# A minibinder against a DUF86 domain-containing protein

The target was a DUF86 domain-containing protein from Candidatus Magasanikbacteria.

Target sequence: MKKVRMVSVLLQDILVSCELIYDYINGLDYKDFLGSIKAQDCVNRRIEIIGEIVKSLPTMLRTEHPEIPWKSISGMRDILIHEYYHVDLALSWNVCQVEIPKLERLIKKIQKKIDSDNK

Starting binder sequence: SPLLEEARRLLSLFEQAGEDYSAKSKNAILLHVTYQKIGDKQKAAEAFQMGETAMRRAQAEARAIDQ

Modelled complex:
């Protein structure tokens, strides 16, 4: 009950962050992204937030959904920032184009299952 | 050169990924970055194109998750 409501809020926060990433890169191609420090910073911040939310999810939820690469998601920010003062912009762009849409779809499926189970 | 060795490693990983298009896309993008550091503009462009192709296939797989 309390745990289920908290999980649902956390999942929704992931989805909000995915939607914000889409907004930040809307209408940009890769060259545009490379030229926009604003888009770069906003995207990287949202990737960091998603990683922190994933760390807050109950272990049981992560065990129940092995199709999601939880460890990779929670570590995405560390990989990008570890290259350092020099965030690898190609990797950030790839995350936006490949990993974020995949994550969004998987999280939506989990959210729908939770909502259905709690009718 | 350590960068050329890294490029060969990433190309091997790209090829080994088979139909795991998320992994292919990631390895090709890393290869693109590596060739940029080497200064080989032609190979960097080829690696970027490889990444774009794999990216489109990975995006199609993500849409299939909704089934």
């Amino acid at each position: 009950m309390k745990k289920v409501r908290m999980v649902s809020v956390l999942l929704q926060d992931i989805l909000v962050s995915c939607e914000l990433i889409y907004d930040y890169i809307n209408g940009l191609d890769y060259k545009d992204f490379l030229g926009s420090i604003k888009a770069q910073d906003c995207v990287n911040r949202r990737i960091e937030i998603i990683g922190e939310i994933v760390k807050s999810l109950p272990t049981m939820l992560r065990t129940e959904h092995p199709e999601i690469p939880w460890k990779s998601i929670s570590g995405m920010r560390d990989i990008l920032i570890h290259e350092y003062y020099h965030v690898d912009l190609a990797l950030s762009w790839n995350v936006c184009q490949v990993e974020i849409p995949k994550l969004e779809r998987l999280i939506k499926k989990i959210q729908k299952k939770i909502d259905s189970d709690n009718k | 050169s350590p960068l050329l060795e890294e490029a060969r490693r990433l190309l091997s990983l790209f090829e080994q990924a088979g139909e795991d298009y998320s992994a292919k896309s990631k390895n090709a993008i890393l290869l693109h970055v590596t060739y940029q550091k080497i200064g080989d503009k032609q190979k960097a462009a080829e690696a970027f194109q490889m990444g774009e192709t794999a990216m489109r296939r990975a995006q199609a797989e993500a849409r299939a998750i909704d089934q």

All structures and binding effects described here were computed, and none was measured.

## The end of binder helix 3 and the face of helix 2

The first candidate, A62→D in the binder's third helix, ranked about level with the starting sequence. The alanine had rested against target K102, and the aspartate kept that contact while adding a salt bridge to target R105. An acid suits these basic neighbours, but the cost of stripping water from the charges may have cancelled the gain. The starting design remained the parent sequence, the one on which further mutations were made.

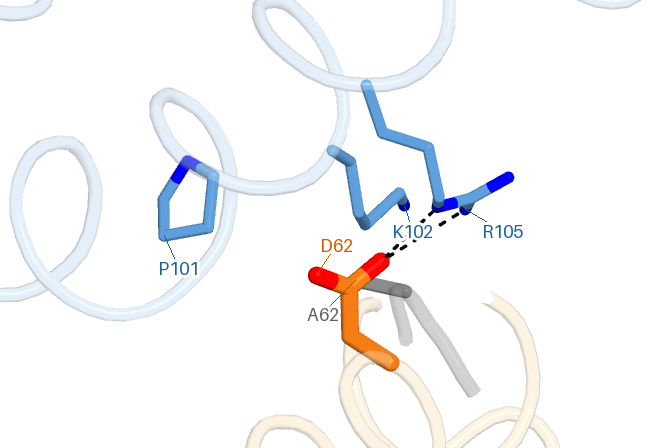
Binder A62→D beside target P101, K102 and R105, with the old side chain gray, the new one orange and target residues blue. The close-ups each come from a single predicted structure, whose polar contacts are dashed; a bond that most other predictions lack is treated as absent in the text.

L30→R, in binder helix 2, was predicted to weaken binding and was dropped. The leucine had made a hydrophobic contact with target L91, whereas the arginine variant could not be placed reliably. A charged side chain was probably a poor partner for that nonpolar spot.

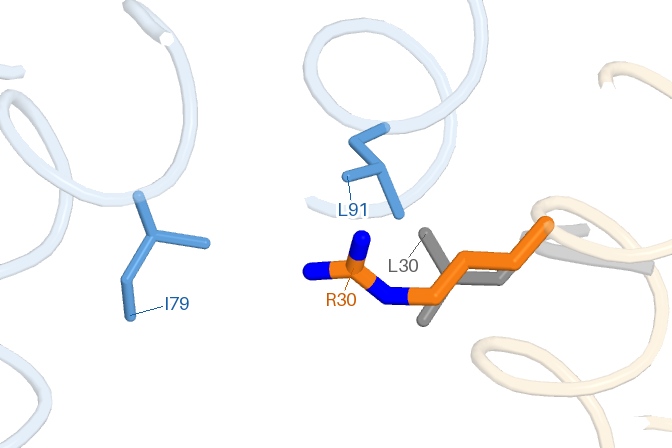
Binder L30→R, shown with target I79 and L91.

Mutating S22→D in the same helix gave a candidate that ranked lower than the parent sequence. The serine had only grazed target V98, E99 and K102, and with aspartate the binding geometry became uncertain. Repulsion from E99 is one plausible cause, although K102 offered an opposite charge nearby. The serine stayed.

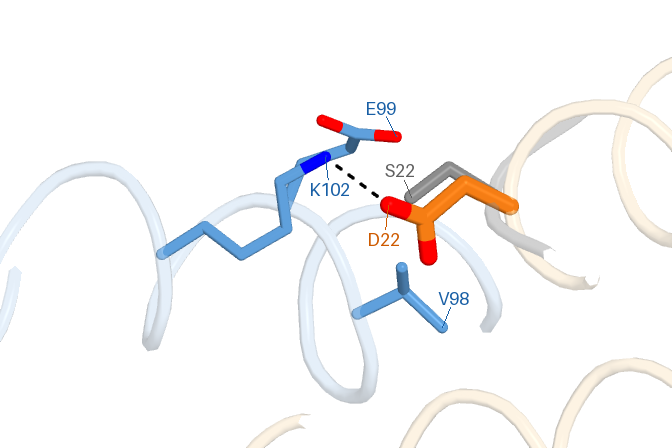
Binder S22→D near target V98, E99 and K102.

With I29→V, predicted binding was essentially unchanged. Valine lay against target A90 and N94 just as isoleucine had, which suggests that the smaller branched side chain was enough to cover this patch. The mutation brought no advantage and was not carried forward.

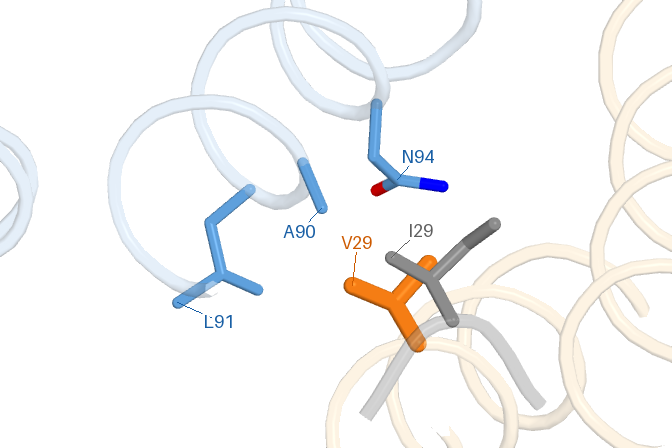
Binder I29→V with target A90, L91 and N94.

Back in helix 3, A62→K was computed to be unfavorable and was set aside. Alanine had fitted against target K102, but no dependable arrangement emerged for lysine. Since aspartate had been tolerated here, the likely trouble was a long, positively charged side chain close to target K102 and R105.

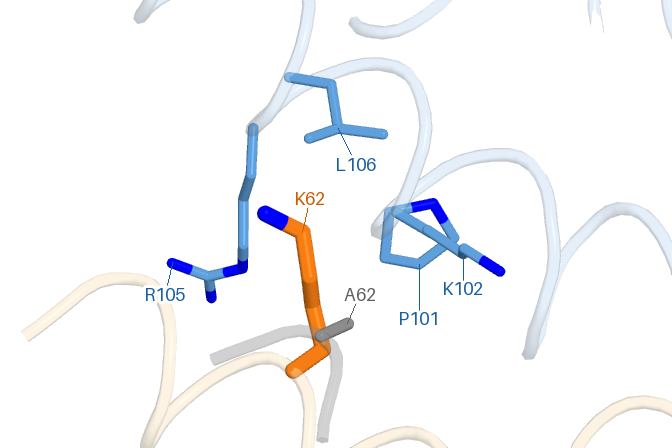
Binder A62→K laid onto the parent sequence's pose, with target P101, K102, R105 and L106.

The candidate carrying binder L30→Y was predicted to bind worse. Its model was too uncertain to show whether the ring could take over leucine's contact with target L91. Tyrosine offers plenty of nonpolar surface, so its shape or its hydroxyl may have been the problem. Leucine was retained.

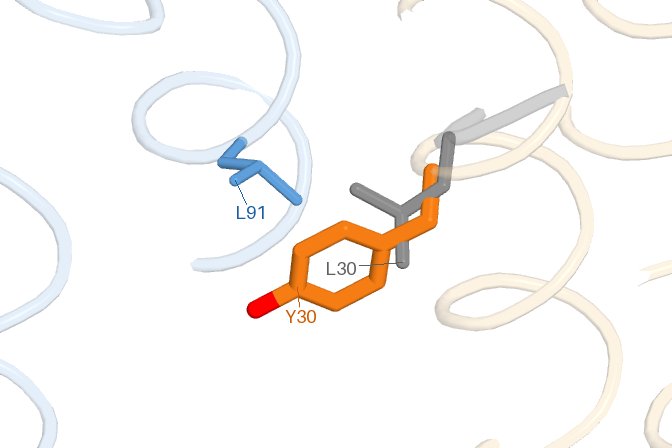
Binder L30→Y next to target L91.

K26→Q, in binder helix 2, also ranked lower and was discarded. The lysine had merely brushed target N94, and the glutamine variant had no well-defined position on the target. So faint a contact does not explain the loss, though the positive charge may have mattered.

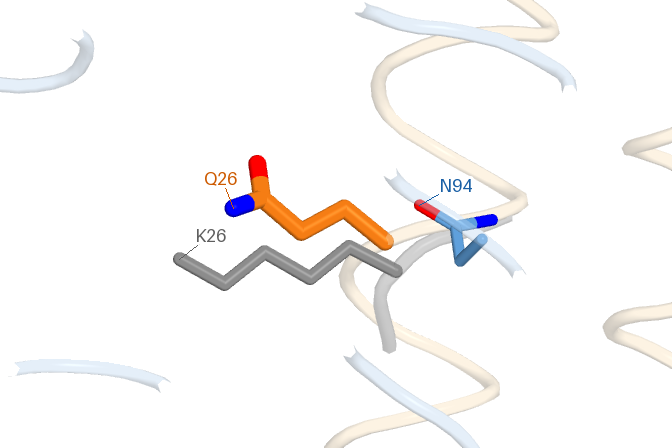
Binder K26→Q alongside target N94.

## Along the target helix from L91 to V98

Enlarging a helix 3 residue, A58→L, was predicted to weaken binding. The binder's alanine had sat directly against target V98, and the complex with leucine could not be modelled with confidence. There was probably room for a methyl group and little more, so added hydrophobic bulk would have pushed the helices apart. Alanine was kept.

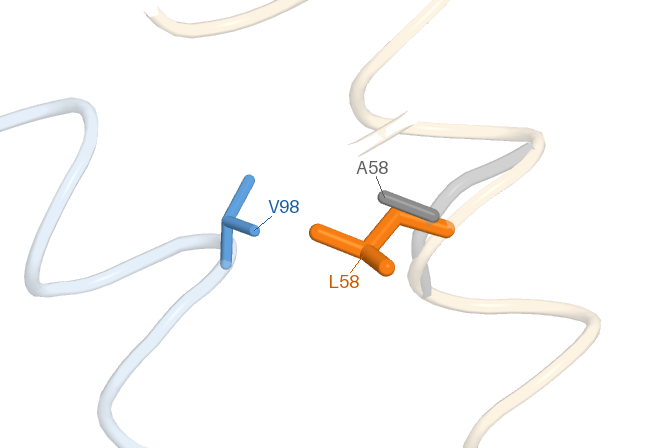
Binder A58→L superimposed on the parent sequence's pose, with target V98.

L30→E was computed to be unfavorable, leaving the parent sequence as it was. In place of the leucine's contact with target L91 there was no trustworthy geometry to inspect. Basic, aromatic and acidic replacements had now all ranked lower, which points to a preference for an aliphatic side chain here.

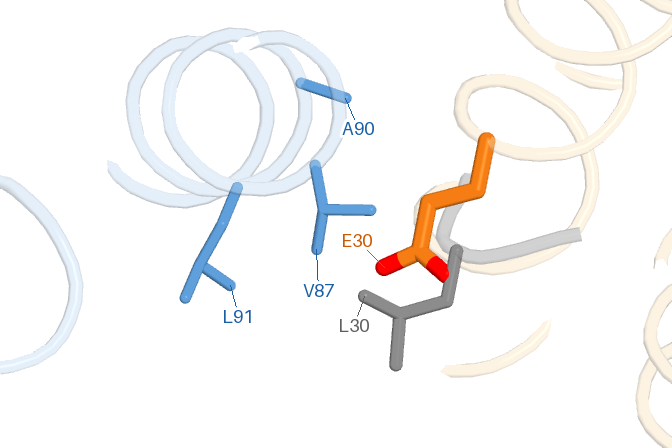
Binder L30→E with target V87, A90 and L91.

The helix 2 mutation S25→N ranked below the parent sequence and was not adopted. Serine had formed a hydrogen bond with target N94, while the asparagine variant's placement was unresolved. Asparagine can form hydrogen bonds too, but its longer reach may not have suited a spacing that fitted a small hydroxyl.

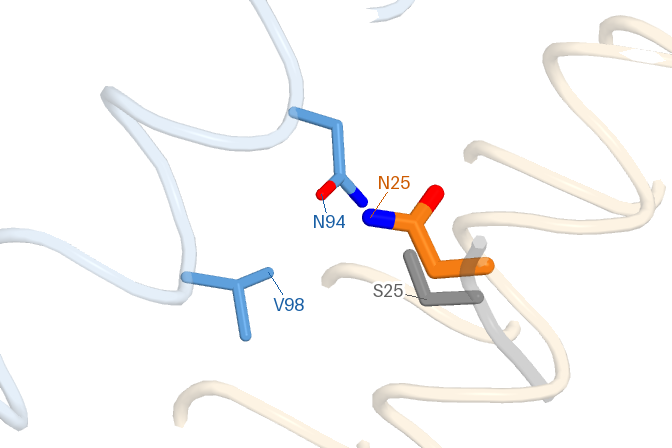
Binder S25→N beside target N94 and V98.

With K26→N, the binder was predicted to bind worse, so lysine stayed. Its light touch on target N94 gave way to an unreliable model. Both neutral amides had lost ground, consistent with a role for lysine's length or its charge, perhaps through distant attraction to target E99, but the contacts did not establish either.

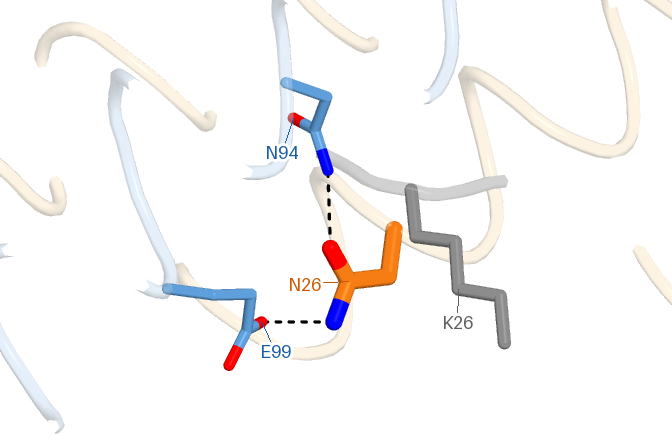
Binder K26→N, drawn with target N94 and E99.

## The binder's C-terminal loop

I65→P was computed to be unfavorable and was left behind. The isoleucine had nestled against target R105, L106 and K109, with its backbone hydrogen-bonded to K109. No convincing bound arrangement was found with proline. Its ring restricts the backbone and reaches less far than isoleucine, so it may have disturbed both the packing and the hydrogen bond.

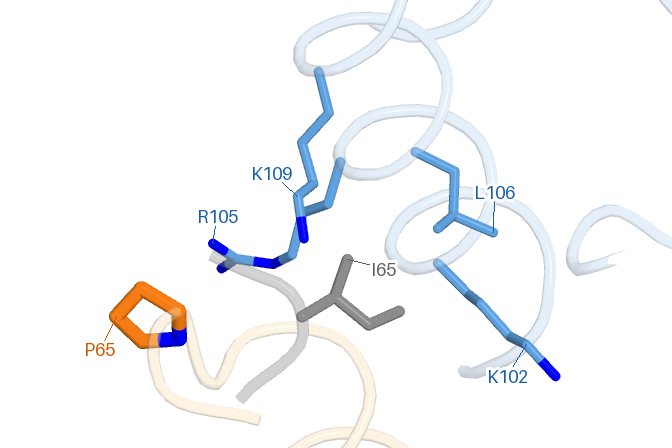
Binder I65→P overlaid on the parent sequence's pose, with target K102, R105, L106 and K109.

## The start and middle of binder helix 3

F48→W was predicted to strengthen binding. Phenylalanine had leaned on target Y30, and tryptophan engaged the same residue. No new partner appeared, so the gain presumably came from the broader indole ring covering the tyrosine more fully. This candidate became the parent sequence.

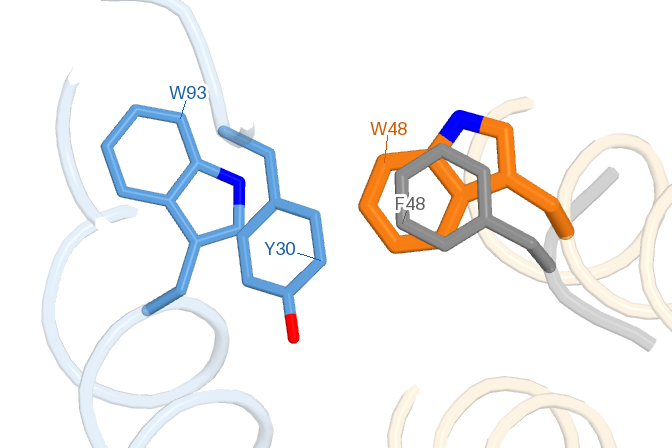
Binder F48→W with target Y30 and W93.

Made on that W48 background, Q42→E ranked about the same as the parent sequence. Neither glutamine nor glutamate kept up any contact with the target, so the added charge probably lay too far from the interface to matter. The mutation was not kept.

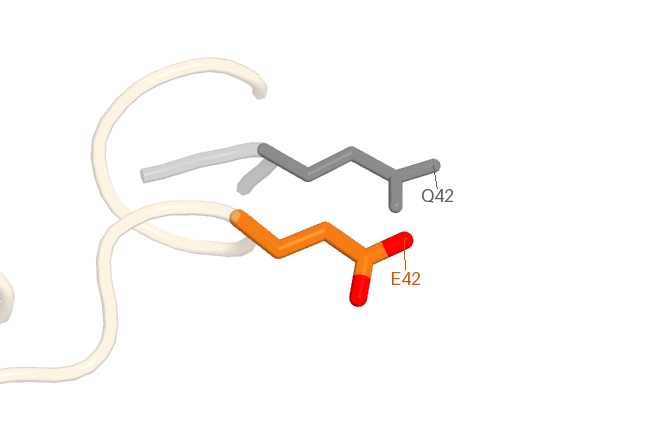
Binder Q42→E, with no target residue close enough to be drawn.

Q59→E was predicted to bind far worse. The binder's glutamine had hydrogen-bonded to both the backbone and the side chain of target Q97, and the glutamate variant could not be positioned with any certainty. The two residues are nearly the same shape, but a glutamine amide can donate hydrogen bonds and a carboxylate cannot. Losing that donor, and perhaps facing a backbone carbonyl with a negative charge, would account for so large a drop. Glutamine remained.

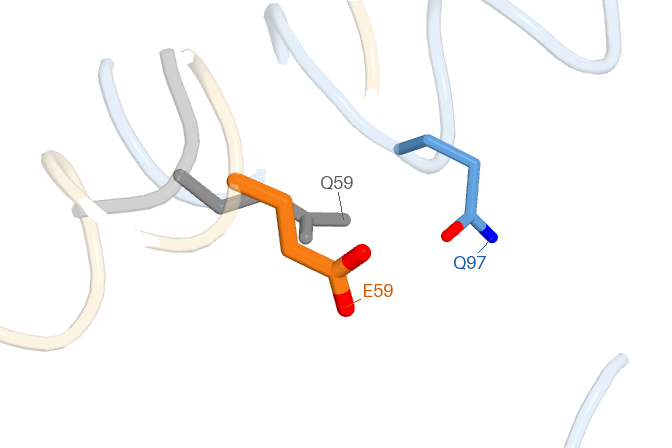
Binder Q59→E next to target Q97.

G51→Y ranked far higher than the parent sequence. Glycine had made no lasting contact with the target, whereas tyrosine lay against target W93 and N94 and hydrogen-bonded to N94. The ring seems to have filled unused space between binder W48 and M55, and replacing glycine may also have steadied the helix. Elsewhere, binder I29 gained a contact with target Y30, and binder R63 a backbone hydrogen bond to target R105, suggesting that the interface had resettled. The mutation was carried forward.

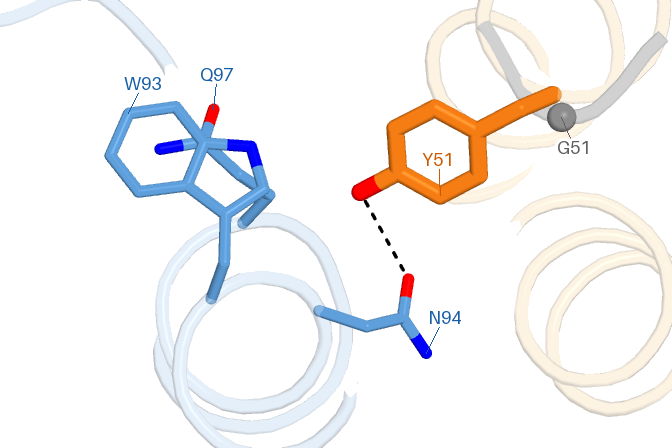
Binder G51→Y with target W93, N94 and Q97.

## The interface as a whole

The best design combined F48→W and G51→Y. It ranked far higher than the starting sequence, and its interface was predicted with confidence.

Final binder sequence: SPLLEEARRLLSLFEQAGEDYSAKSKNAILLHVTYQKIGDKQKAAEAWQMYETAMRRAQAEARAIDQ

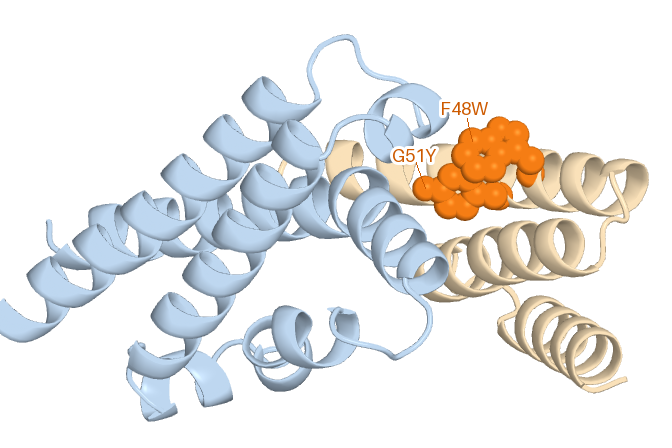
The whole final complex, with the target pale blue, the binder pale orange and the side chains that differ from the start as orange spheres.

The predictions favored large aromatic side chains where binder helix 3 met the target's own aromatics: tryptophan at 48 against target Y30, and tyrosine at 51 against target W93 and N94. Farther along, where binder M55 covered target Q97 and V98, they favored a small residue at 58 and a hydrogen-bond-donating glutamine at 59. Binder position 62 accepted alanine or aspartate beside the target's basic patch. In the final model, binder I65 rested on target K102, R105 and L106, and binder D66 formed a salt bridge with target K112, although D66, like M55 and R63, was never varied.

On binder helix 2, the preference was for serines at 22 and 25, the latter hydrogen-bonded to target N94, and a branched aliphatic residue at 29. Lysine at 26 and leucine at 30 outranked their replacements, and both touched target L91 in the final model.

The computed results argued most strongly against glutamate at binder position 59. They also disfavored aspartate at 22, lysine at 62, extra bulk at 25 or 58, neutral amides at 26, charged residues or tyrosine at 30, and proline at 65.